The target was a response regulator receiver protein from unclassified Candidatus Dadabacteria.

Target sequence: MAGTNQYPKIIVVLDDLFFSSKIKEAAKSLDLNLEFTKNTNGLIQKLKSEKPSLIIFDLNSKACNPLESIKEIKSLPDLNNIPILGYLSHIQTDLKDEAVKAGCDLVLPRSKFSKDLKEILTKYLTQKGQYST

Starting binder sequence: MSEYERLKRRLRELAKTDEGAFAFLQLFEIFYEAFEGDPEARRDLLEQAERALRRYERREAARRAQ

Folding the sequences together gives this model.
């Protein structure tokens, strides 16, 4: 088990309560600091203060303005190094192209992200040195 | 050498001087491993990596021209 240092922080931007519960359940036994937010008005300030090691966007979120947020994050030198993962409905190829153009580093179908959620989070923690291989 | 290994090598080189390339490389490796046994997902990931690599190469070229 990794040491007693602060756990890596992931900020998840979404307004879907069902899926946020699914992510929480997948992360339940992991050494991971998850924070969920649906209000993006103060998101830049939060990111500068908290400096998460990963940001996850629900690209289908109407309330979260994900594309505008991604563009803004990637325009800021102190934030543009934080990886941004987006997920969306697999039938929205136009939205996928827009997210990549906005600067989203990787875009996945929601079904692929959801199917392997615990494995993805576990491999993320291994990369951050929380777990030994 | 596989396409995955070639793309990973090119990304590692850019990641030495480009924080966005470093960030993308972390996701690339995680998801390539997570998508073992899903060749469609891996192919999409490789296509996204190719597009990302072109962006970072253009950025490096622009930086070098300054």

All structures and changes in binding were computational predictions, and none was measured in the laboratory.

## Variant 1: F31P

The binder was altered by F31P, which loosened its predicted grip on the target. Phe31, in binder helix 2, had packed against the target's hydrophobic Leu85, Leu106, Leu108 and Ile120, whereas proline reached only Leu108. Removing the large ring probably left this patch underfilled, and proline may also have distorted the helix. The starting design remained the incumbent.

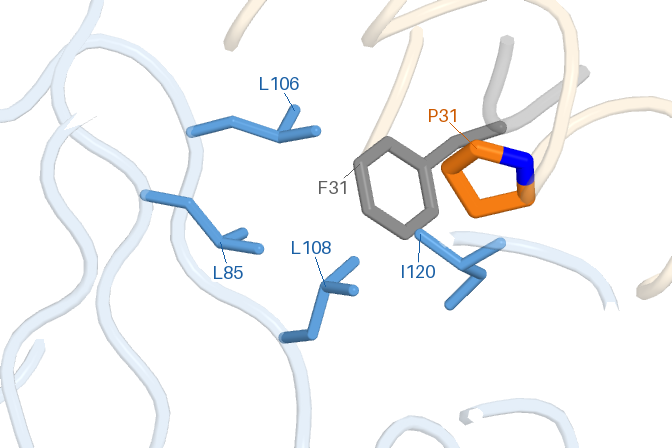
F31P is shown with target Leu85, Leu106, Leu108 and Ile120, with the old side chain in gray, the new one in orange and target residues in blue. Here and below, any dashes link polar atoms that lie close in one sampled model; the description keeps to bonds found in a majority of the models.

## Variant 2: I30Y

After I30Y, the predicted affinity was lower. Ile30, in binder helix 2, had rested against the target's helical Lys123, Tyr124 and Gln127. In a shifted pose, tyrosine hydrogen-bonded to target Asp116 and packed against it, Glu119 and Lys123. The longer, more polar side chain apparently fitted the original site poorly, and the mutation was dropped.

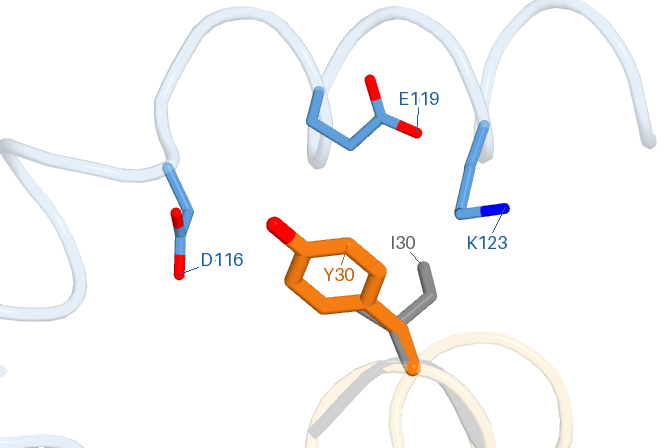
I30Y is shown with target Asp116, Glu119 and Lys123, with the old binder laid onto the new pose.

## Variant 3: A23P, E33G, D44A

The variant carrying A23P, E33G and D44A underperformed the incumbent in predicted binding. In binder helix 2, Pro23 kept alanine's contact with target Pro83 and added Asn81, while Gly33 lost the salt bridge to target Lys123. In helix 3, Ala44 lost the salt bridge to target Lys96. Lost charge pairs or the poor helix-forming tendency of proline and glycine could have been responsible. None of the mutations was kept.

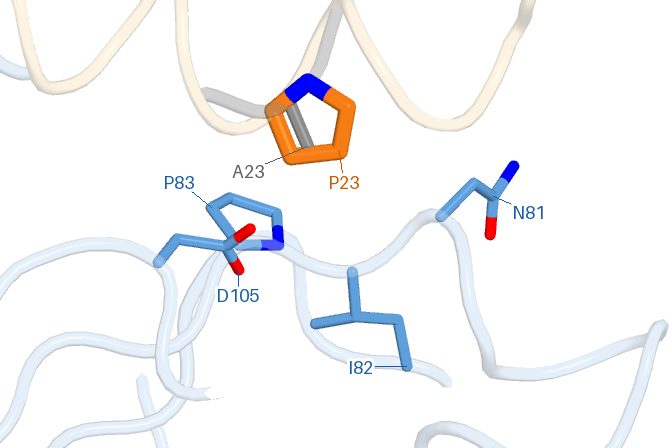
A23P is shown with target Asn81, Ile82, Pro83 and Asp105.

## Variant 4: A23S

With A23S, the complex was predicted to form more readily. Serine preserved the packing against target Pro83 and added a hydrogen bond to target Lys128. Elsewhere, binder Arg51, Tyr56 and Arg59 gained contacts with target Val100, Asp105 and the Asn80 backbone, respectively. A small polar group seemed to suit this position between a target loop and helix, and the variant became the incumbent.

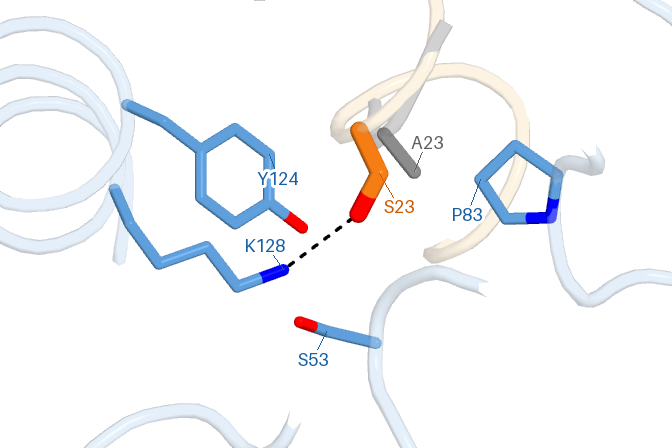
A23S is shown with target Ser53, Pro83, Tyr124 and Lys128, with the old binder laid onto the new pose.

## Variant 5: Q48R, R55K, Y56W

The combined effect of Q48R, R55K and Y56W on predicted binding was strongly unfavorable. In binder helix 3, Gln48 had packed against the target's Leu106–Val107 strand and hydrogen-bonded to its backbone. Arg55 had formed a salt bridge, and Tyr56 a hydrogen bond, with target Asp105. The mutated binder could not be placed reliably, so neither its contacts nor the responsible mutation could be identified. The incumbent was retained.

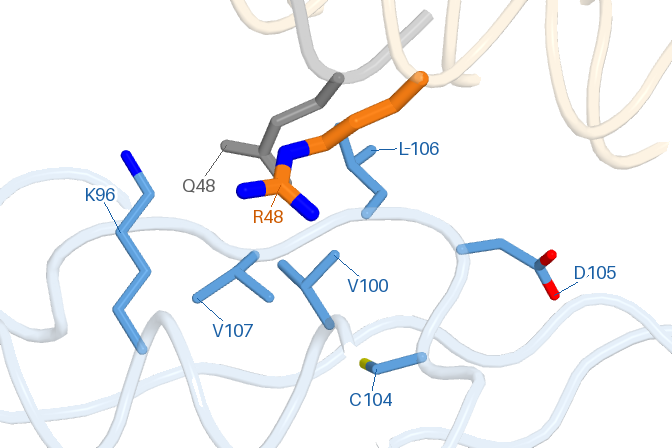
Q48R is shown with target Lys96, Val100, Cys104, Asp105, Leu106 and Val107.

## Variant 6: F35E

Introducing F35E weakened the binder's modelled hold on the target. Phe35, in binder helix 2, had packed against target Leu108 and Lys112. Glutamate formed a salt bridge with Lys112 but no longer reached Leu108, and the contacts of binder Glu33 with target Lys123 and binder Leu45 with target Leu106 also suffered. The new charge pair apparently did not repay the lost hydrophobic packing, and Phe35 was kept.

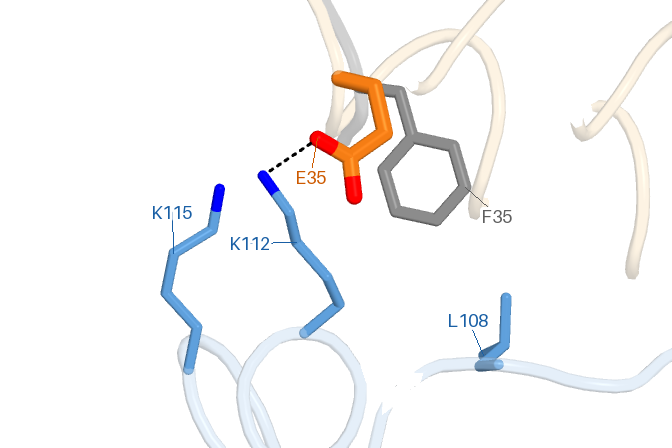
F35E is shown with target Leu108, Lys112 and Lys115.

## Variant 7: Y56N

After Y56N, the computed affinity was about the same. The shorter asparagine, in binder helix 3, lost tyrosine's hydrogen bond to target Asp105 and found no steady partner. Meanwhile, binder Phe24 gained packing against target Pro83, and binder Arg59 a hydrogen bond to target Asn80. The tyrosine's bond thus appeared dispensable or readily offset. The incumbent was unchanged.

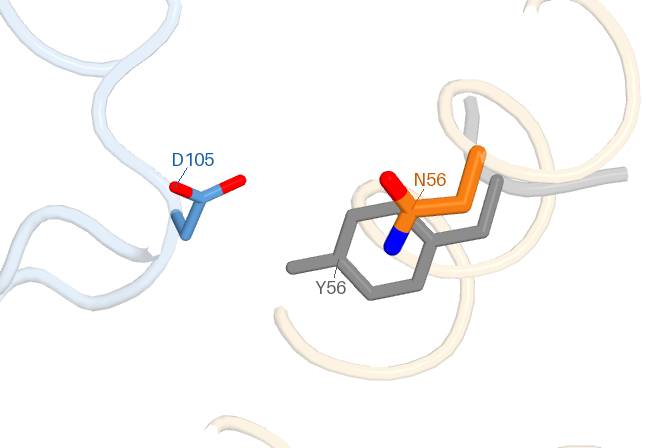
Y56N is shown with target Asp105.

## Variant 8: S23N

The S23N variant roughly matched the incumbent in predicted binding. Asparagine still packed against target Pro83 but exchanged the hydrogen bond to Lys128 for one to the backbone of target Asn81. Binder Glu19 and Gly20 also engaged Asn81. Position 23 therefore seemed to accept a compact polar side chain without requiring a particular partner. Ser23 stayed in place.

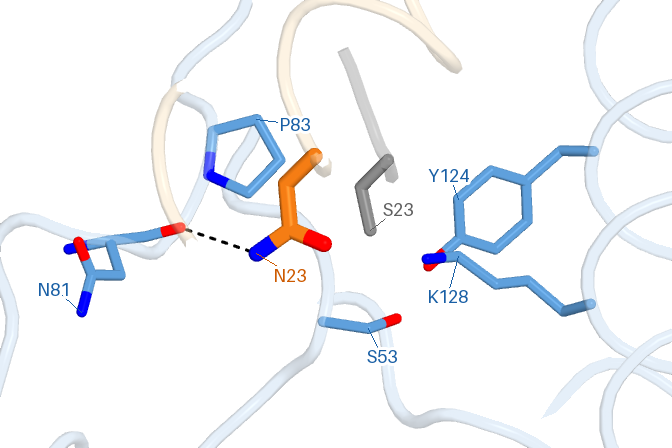
S23N is shown with target Ser53, Asn81, Pro83, Tyr124 and Lys128.

## Variant 9: L45F

With L45F, the complex was predicted to form much less readily. Both side chains packed against target Leu106 from binder helix 3. That target residue gained a contact with binder Phe24 but lost one with binder Gln48. The rigid ring may have crowded its neighbors, although these modest changes did not account for so large an effect. The mutation was discarded.

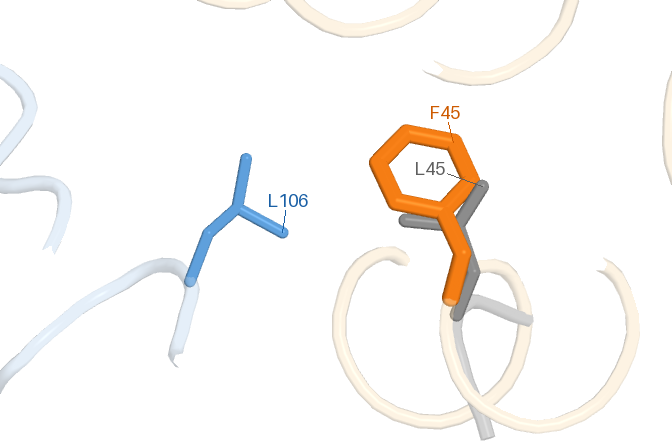
L45F is shown with target Leu106.

## Variant 10: R12Y

The net effect of R12Y on predicted binding was unfavorable. Position 12 lay in binder helix 1, and neither arginine nor tyrosine made a lasting contact with the target. The contacts offered no explanation, though an indirect effect through the binder's fold or charge was possible. Arg12 was retained.

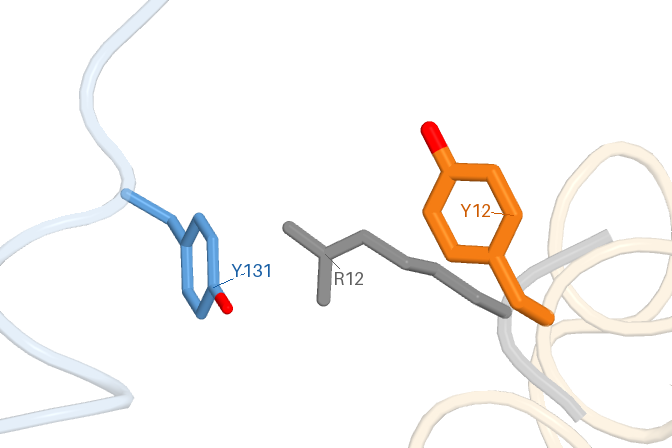
R12Y is shown with target Tyr131.

## Variant 11: D44Y

Altering the binder by D44Y greatly loosened its predicted grip. Tyrosine replaced the salt bridge to target Lys96 with a hydrogen bond and packed against target Lys96, Leu108 and Pro109. Farther along helix 3, binder Arg59 lost its hydrogen bond to the target's Asn80 backbone. Despite its added contacts, the bulky ring may have disturbed the seating of this helix. It was not carried forward.

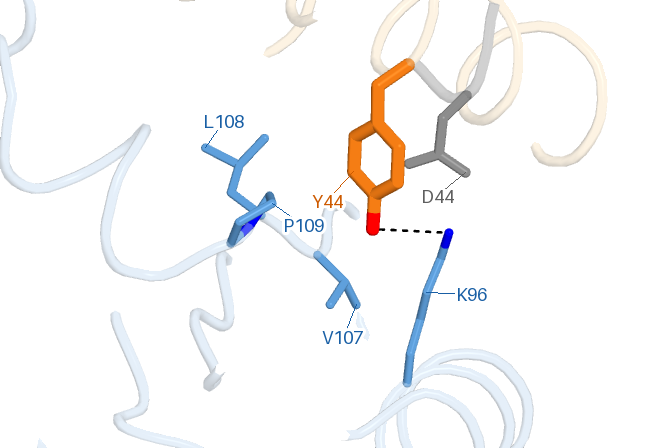
D44Y is shown with target Lys96, Val107, Leu108 and Pro109.

## Variant 12: L27F

After L27F, the predicted affinity was much lower. Leu27, in binder helix 2, had packed between Leu54 on a target strand and Tyr124 on a target helix, and phenylalanine touched the same residues. The contacts alone did not explain the decline, but a site shaped for leucine might poorly accommodate a larger, flat ring. The incumbent stood.

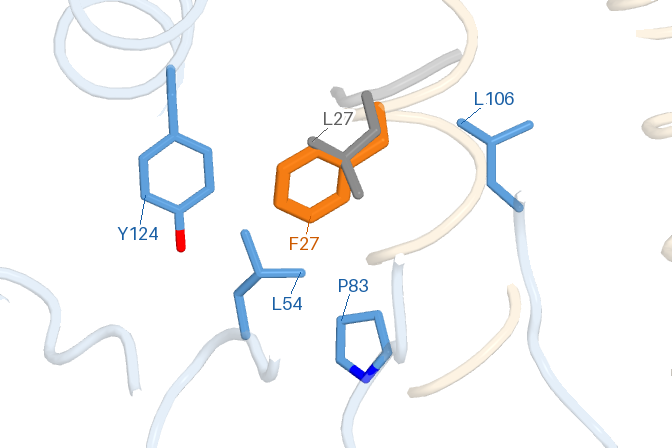
L27F is shown with target Leu54, Pro83, Leu106 and Tyr124.

## Variant 13: A52T

The A52T variant outperformed the incumbent in predicted binding. Ala52, in binder helix 3, had only grazed the target's loop residue Asp105. Threonine packed against it and hydrogen-bonded to its backbone, and binder Tyr56 also gained packing there. The slightly larger side chain probably filled a gap while supplying a hydroxyl to the exposed backbone. This variant, carrying A23S and A52T, became the incumbent.

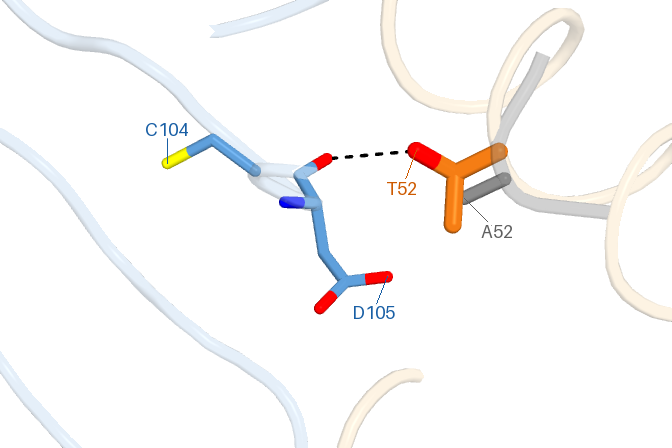
A52T is shown with target Cys104 and Asp105.

## Variant 14: Q26M, E29M, A34K

With Q26M, E29M and A34K, all in binder helix 2, the complex was predicted to form more readily. Gln26 had packed only against target Tyr131, whereas the flexible, hydrophobic Met26 also lay along Tyr124, Gln127 and Lys128. Met29 gave up glutamate's hydrogen bond to Tyr131 and merely brushed Gln127.

Ala34 had scarcely reached target Asp116. Lys34 formed a salt bridge with it, hydrogen-bonded to the target's Lys115 backbone and packed against Lys115 and Ile120. Met26 and Lys34 were plausible contributors, but no mutation was tested alone. All three entered the new incumbent.

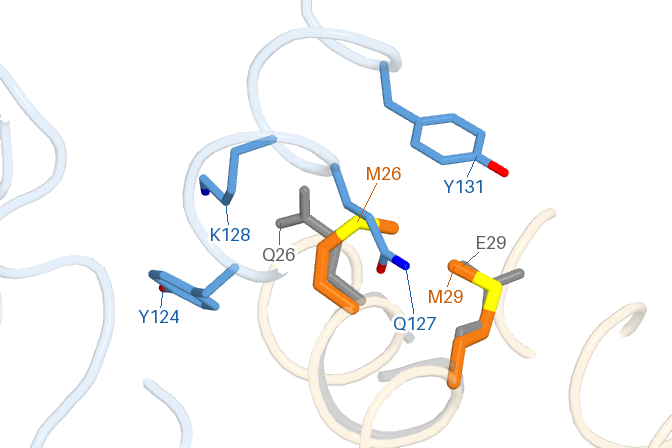
Q26M and E29M are shown with target Tyr124, Gln127, Lys128 and Tyr131.

## Variant 15: F24Y, L27F, T52G

Together, F24Y, L27F and T52G were strongly detrimental to predicted binding. Tyr24, in binder helix 2, gained a hydrogen bond to the target's Asp105 backbone but lost phenylalanine's packing against Pro83. Phe27 additionally reached target Leu85, while Gly52 gave up threonine's hold on Asp105. L27F had been costly alone and T52G removed a favorable residue, so both were suspects, but their shares were unresolved. The incumbent was retained.

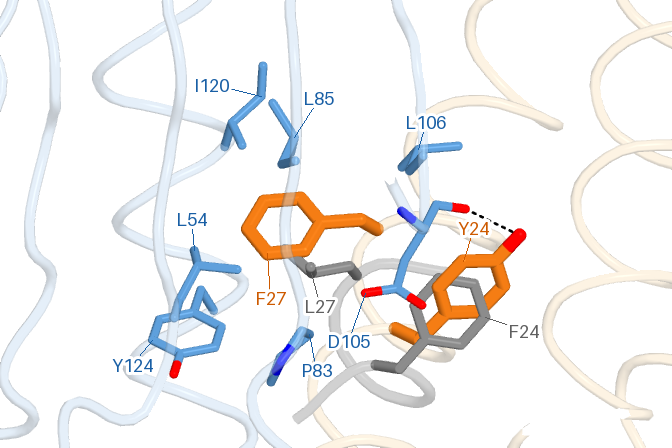
L27F and F24Y are shown with target Leu54, Pro83, Leu85, Asp105, Leu106, Ile120 and Tyr124.

## Variant 16: D44I

The mutation D44I left the binder's modelled grip essentially as it was. Isoleucine lost the salt bridge to target Lys96 and made only glancing contact, while binder Phe24, Leu27 and Thr52 gained contacts elsewhere. The salt bridge thus appeared nonessential, suggesting that the earlier D44Y penalty reflected tyrosine's size or shape more than the lost charge. Asp44 was kept.

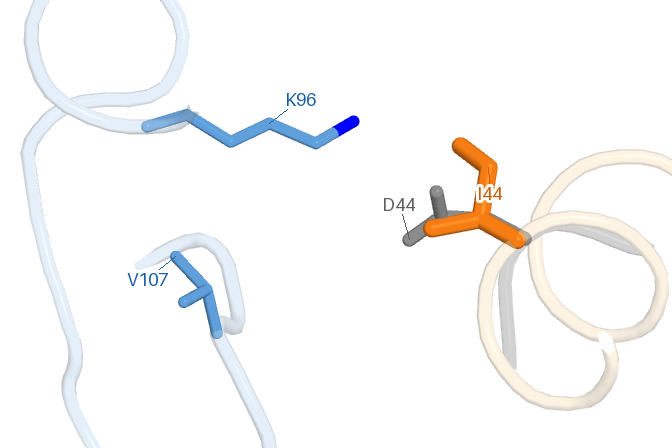
D44I is shown with target Lys96 and Val107.

## Variant 17: F24L, A41E, R59H

After F24L, A41E and R59H, the computed affinity was far lower. Leu24 kept contact with target Asp105 but lost Pro83. In binder helix 3, Glu41 only skimmed target Pro109 and Lys112, while His59 packed against target Asn80 without arginine's hydrogen bond to it or contact with Asn81. Binder Ser23 also lost contacts with target Ser53 and Pro83. Poorer coverage of the Asn80–Pro83 loop was a plausible cause, though no single mutation could be blamed. None was adopted.

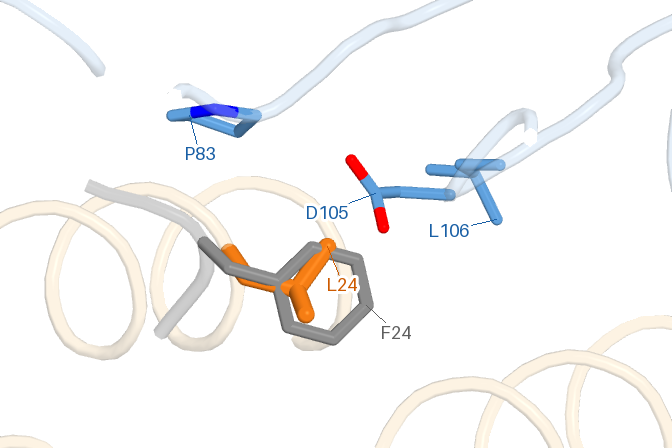
F24L is shown with target Pro83, Asp105 and Leu106.

## Variant 18: G20P, K34A, L46A

The variant combining G20P, K34A and L46A fell far short of the incumbent in predicted binding. Pro20, in binder helix 2, packed against target Asn81, which glycine had only brushed. Ala34 lost lysine's contacts with target Lys115, Asp116 and Ile120. Position 46, in helix 3, had no steady target contact before or after. The result was consistent with a role for Lys34, but the proline or the loss of Leu46 could also have disturbed the binder's fold. The incumbent stood.

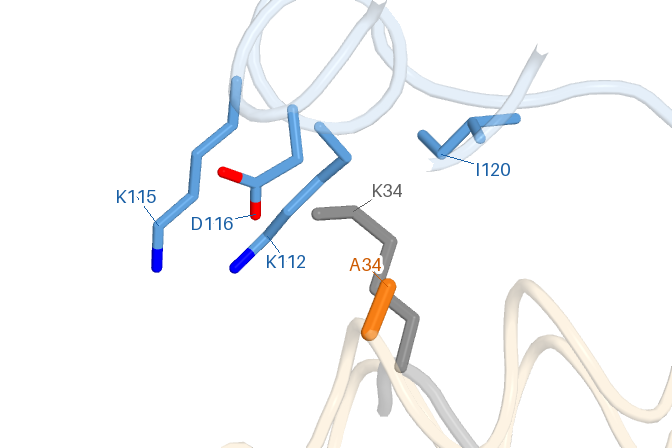
K34A is shown with target Lys112, Lys115, Asp116 and Ile120.

## Final design and interface preferences

The best design was variant 14, carrying A23S, Q26M, E29M, A34K and A52T. Its interface was modelled with confidence, and its predicted binding far exceeded that of the starting design.

Final binder sequence: MSEYERLKRRLRELAKTDEGAFSFLMLFMIFYEKFEGDPEARRDLLEQAERTLRRYERREAARRAQ

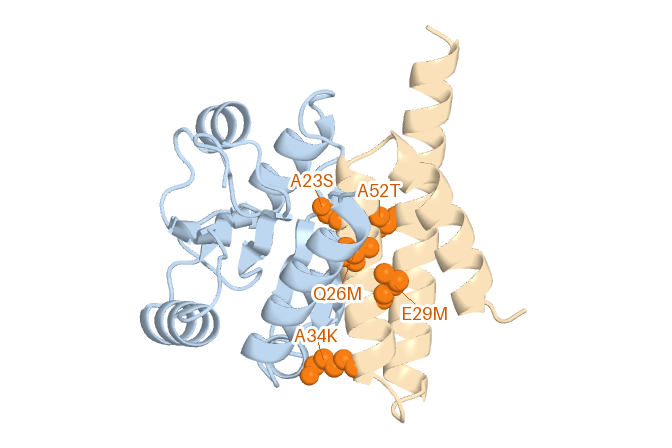
The final complex is shown with the target in pale blue, the binder in pale orange and side chains that differ from the start as orange spheres.

The predictions favored a closely fitted hydrophobic center. Binder Phe31, Phe35 and Leu45 covered the target's Leu106–Leu108 strand, while Leu27 and Ile30 met the helix bearing target Tyr124. Large nonpolar side chains suited positions 31 and 35, and branched aliphatic ones suited 27, 30 and 45.

Around this center, the predictions favored serine or asparagine at binder position 23, beside target Pro83, and threonine at 52, against the Asp105 backbone. Methionine at 26 and lysine at 34, which paired with target Asp116, were supported only in combination. Binder Phe24, Gln48, Arg55 and Arg59 held the target's loops and strand edge and seemed worth preserving, although none was tested alone. The side-chain bonds of binder Asp44 and Tyr56 appeared replaceable.

The changes to avoid, according to the predictions, were aromatic rings at binder positions 27, 30, 44 and 45, proline at 31 and glutamate at 35. Fit in the hydrophobic center appeared to matter more than added bulk or an extra charge pair.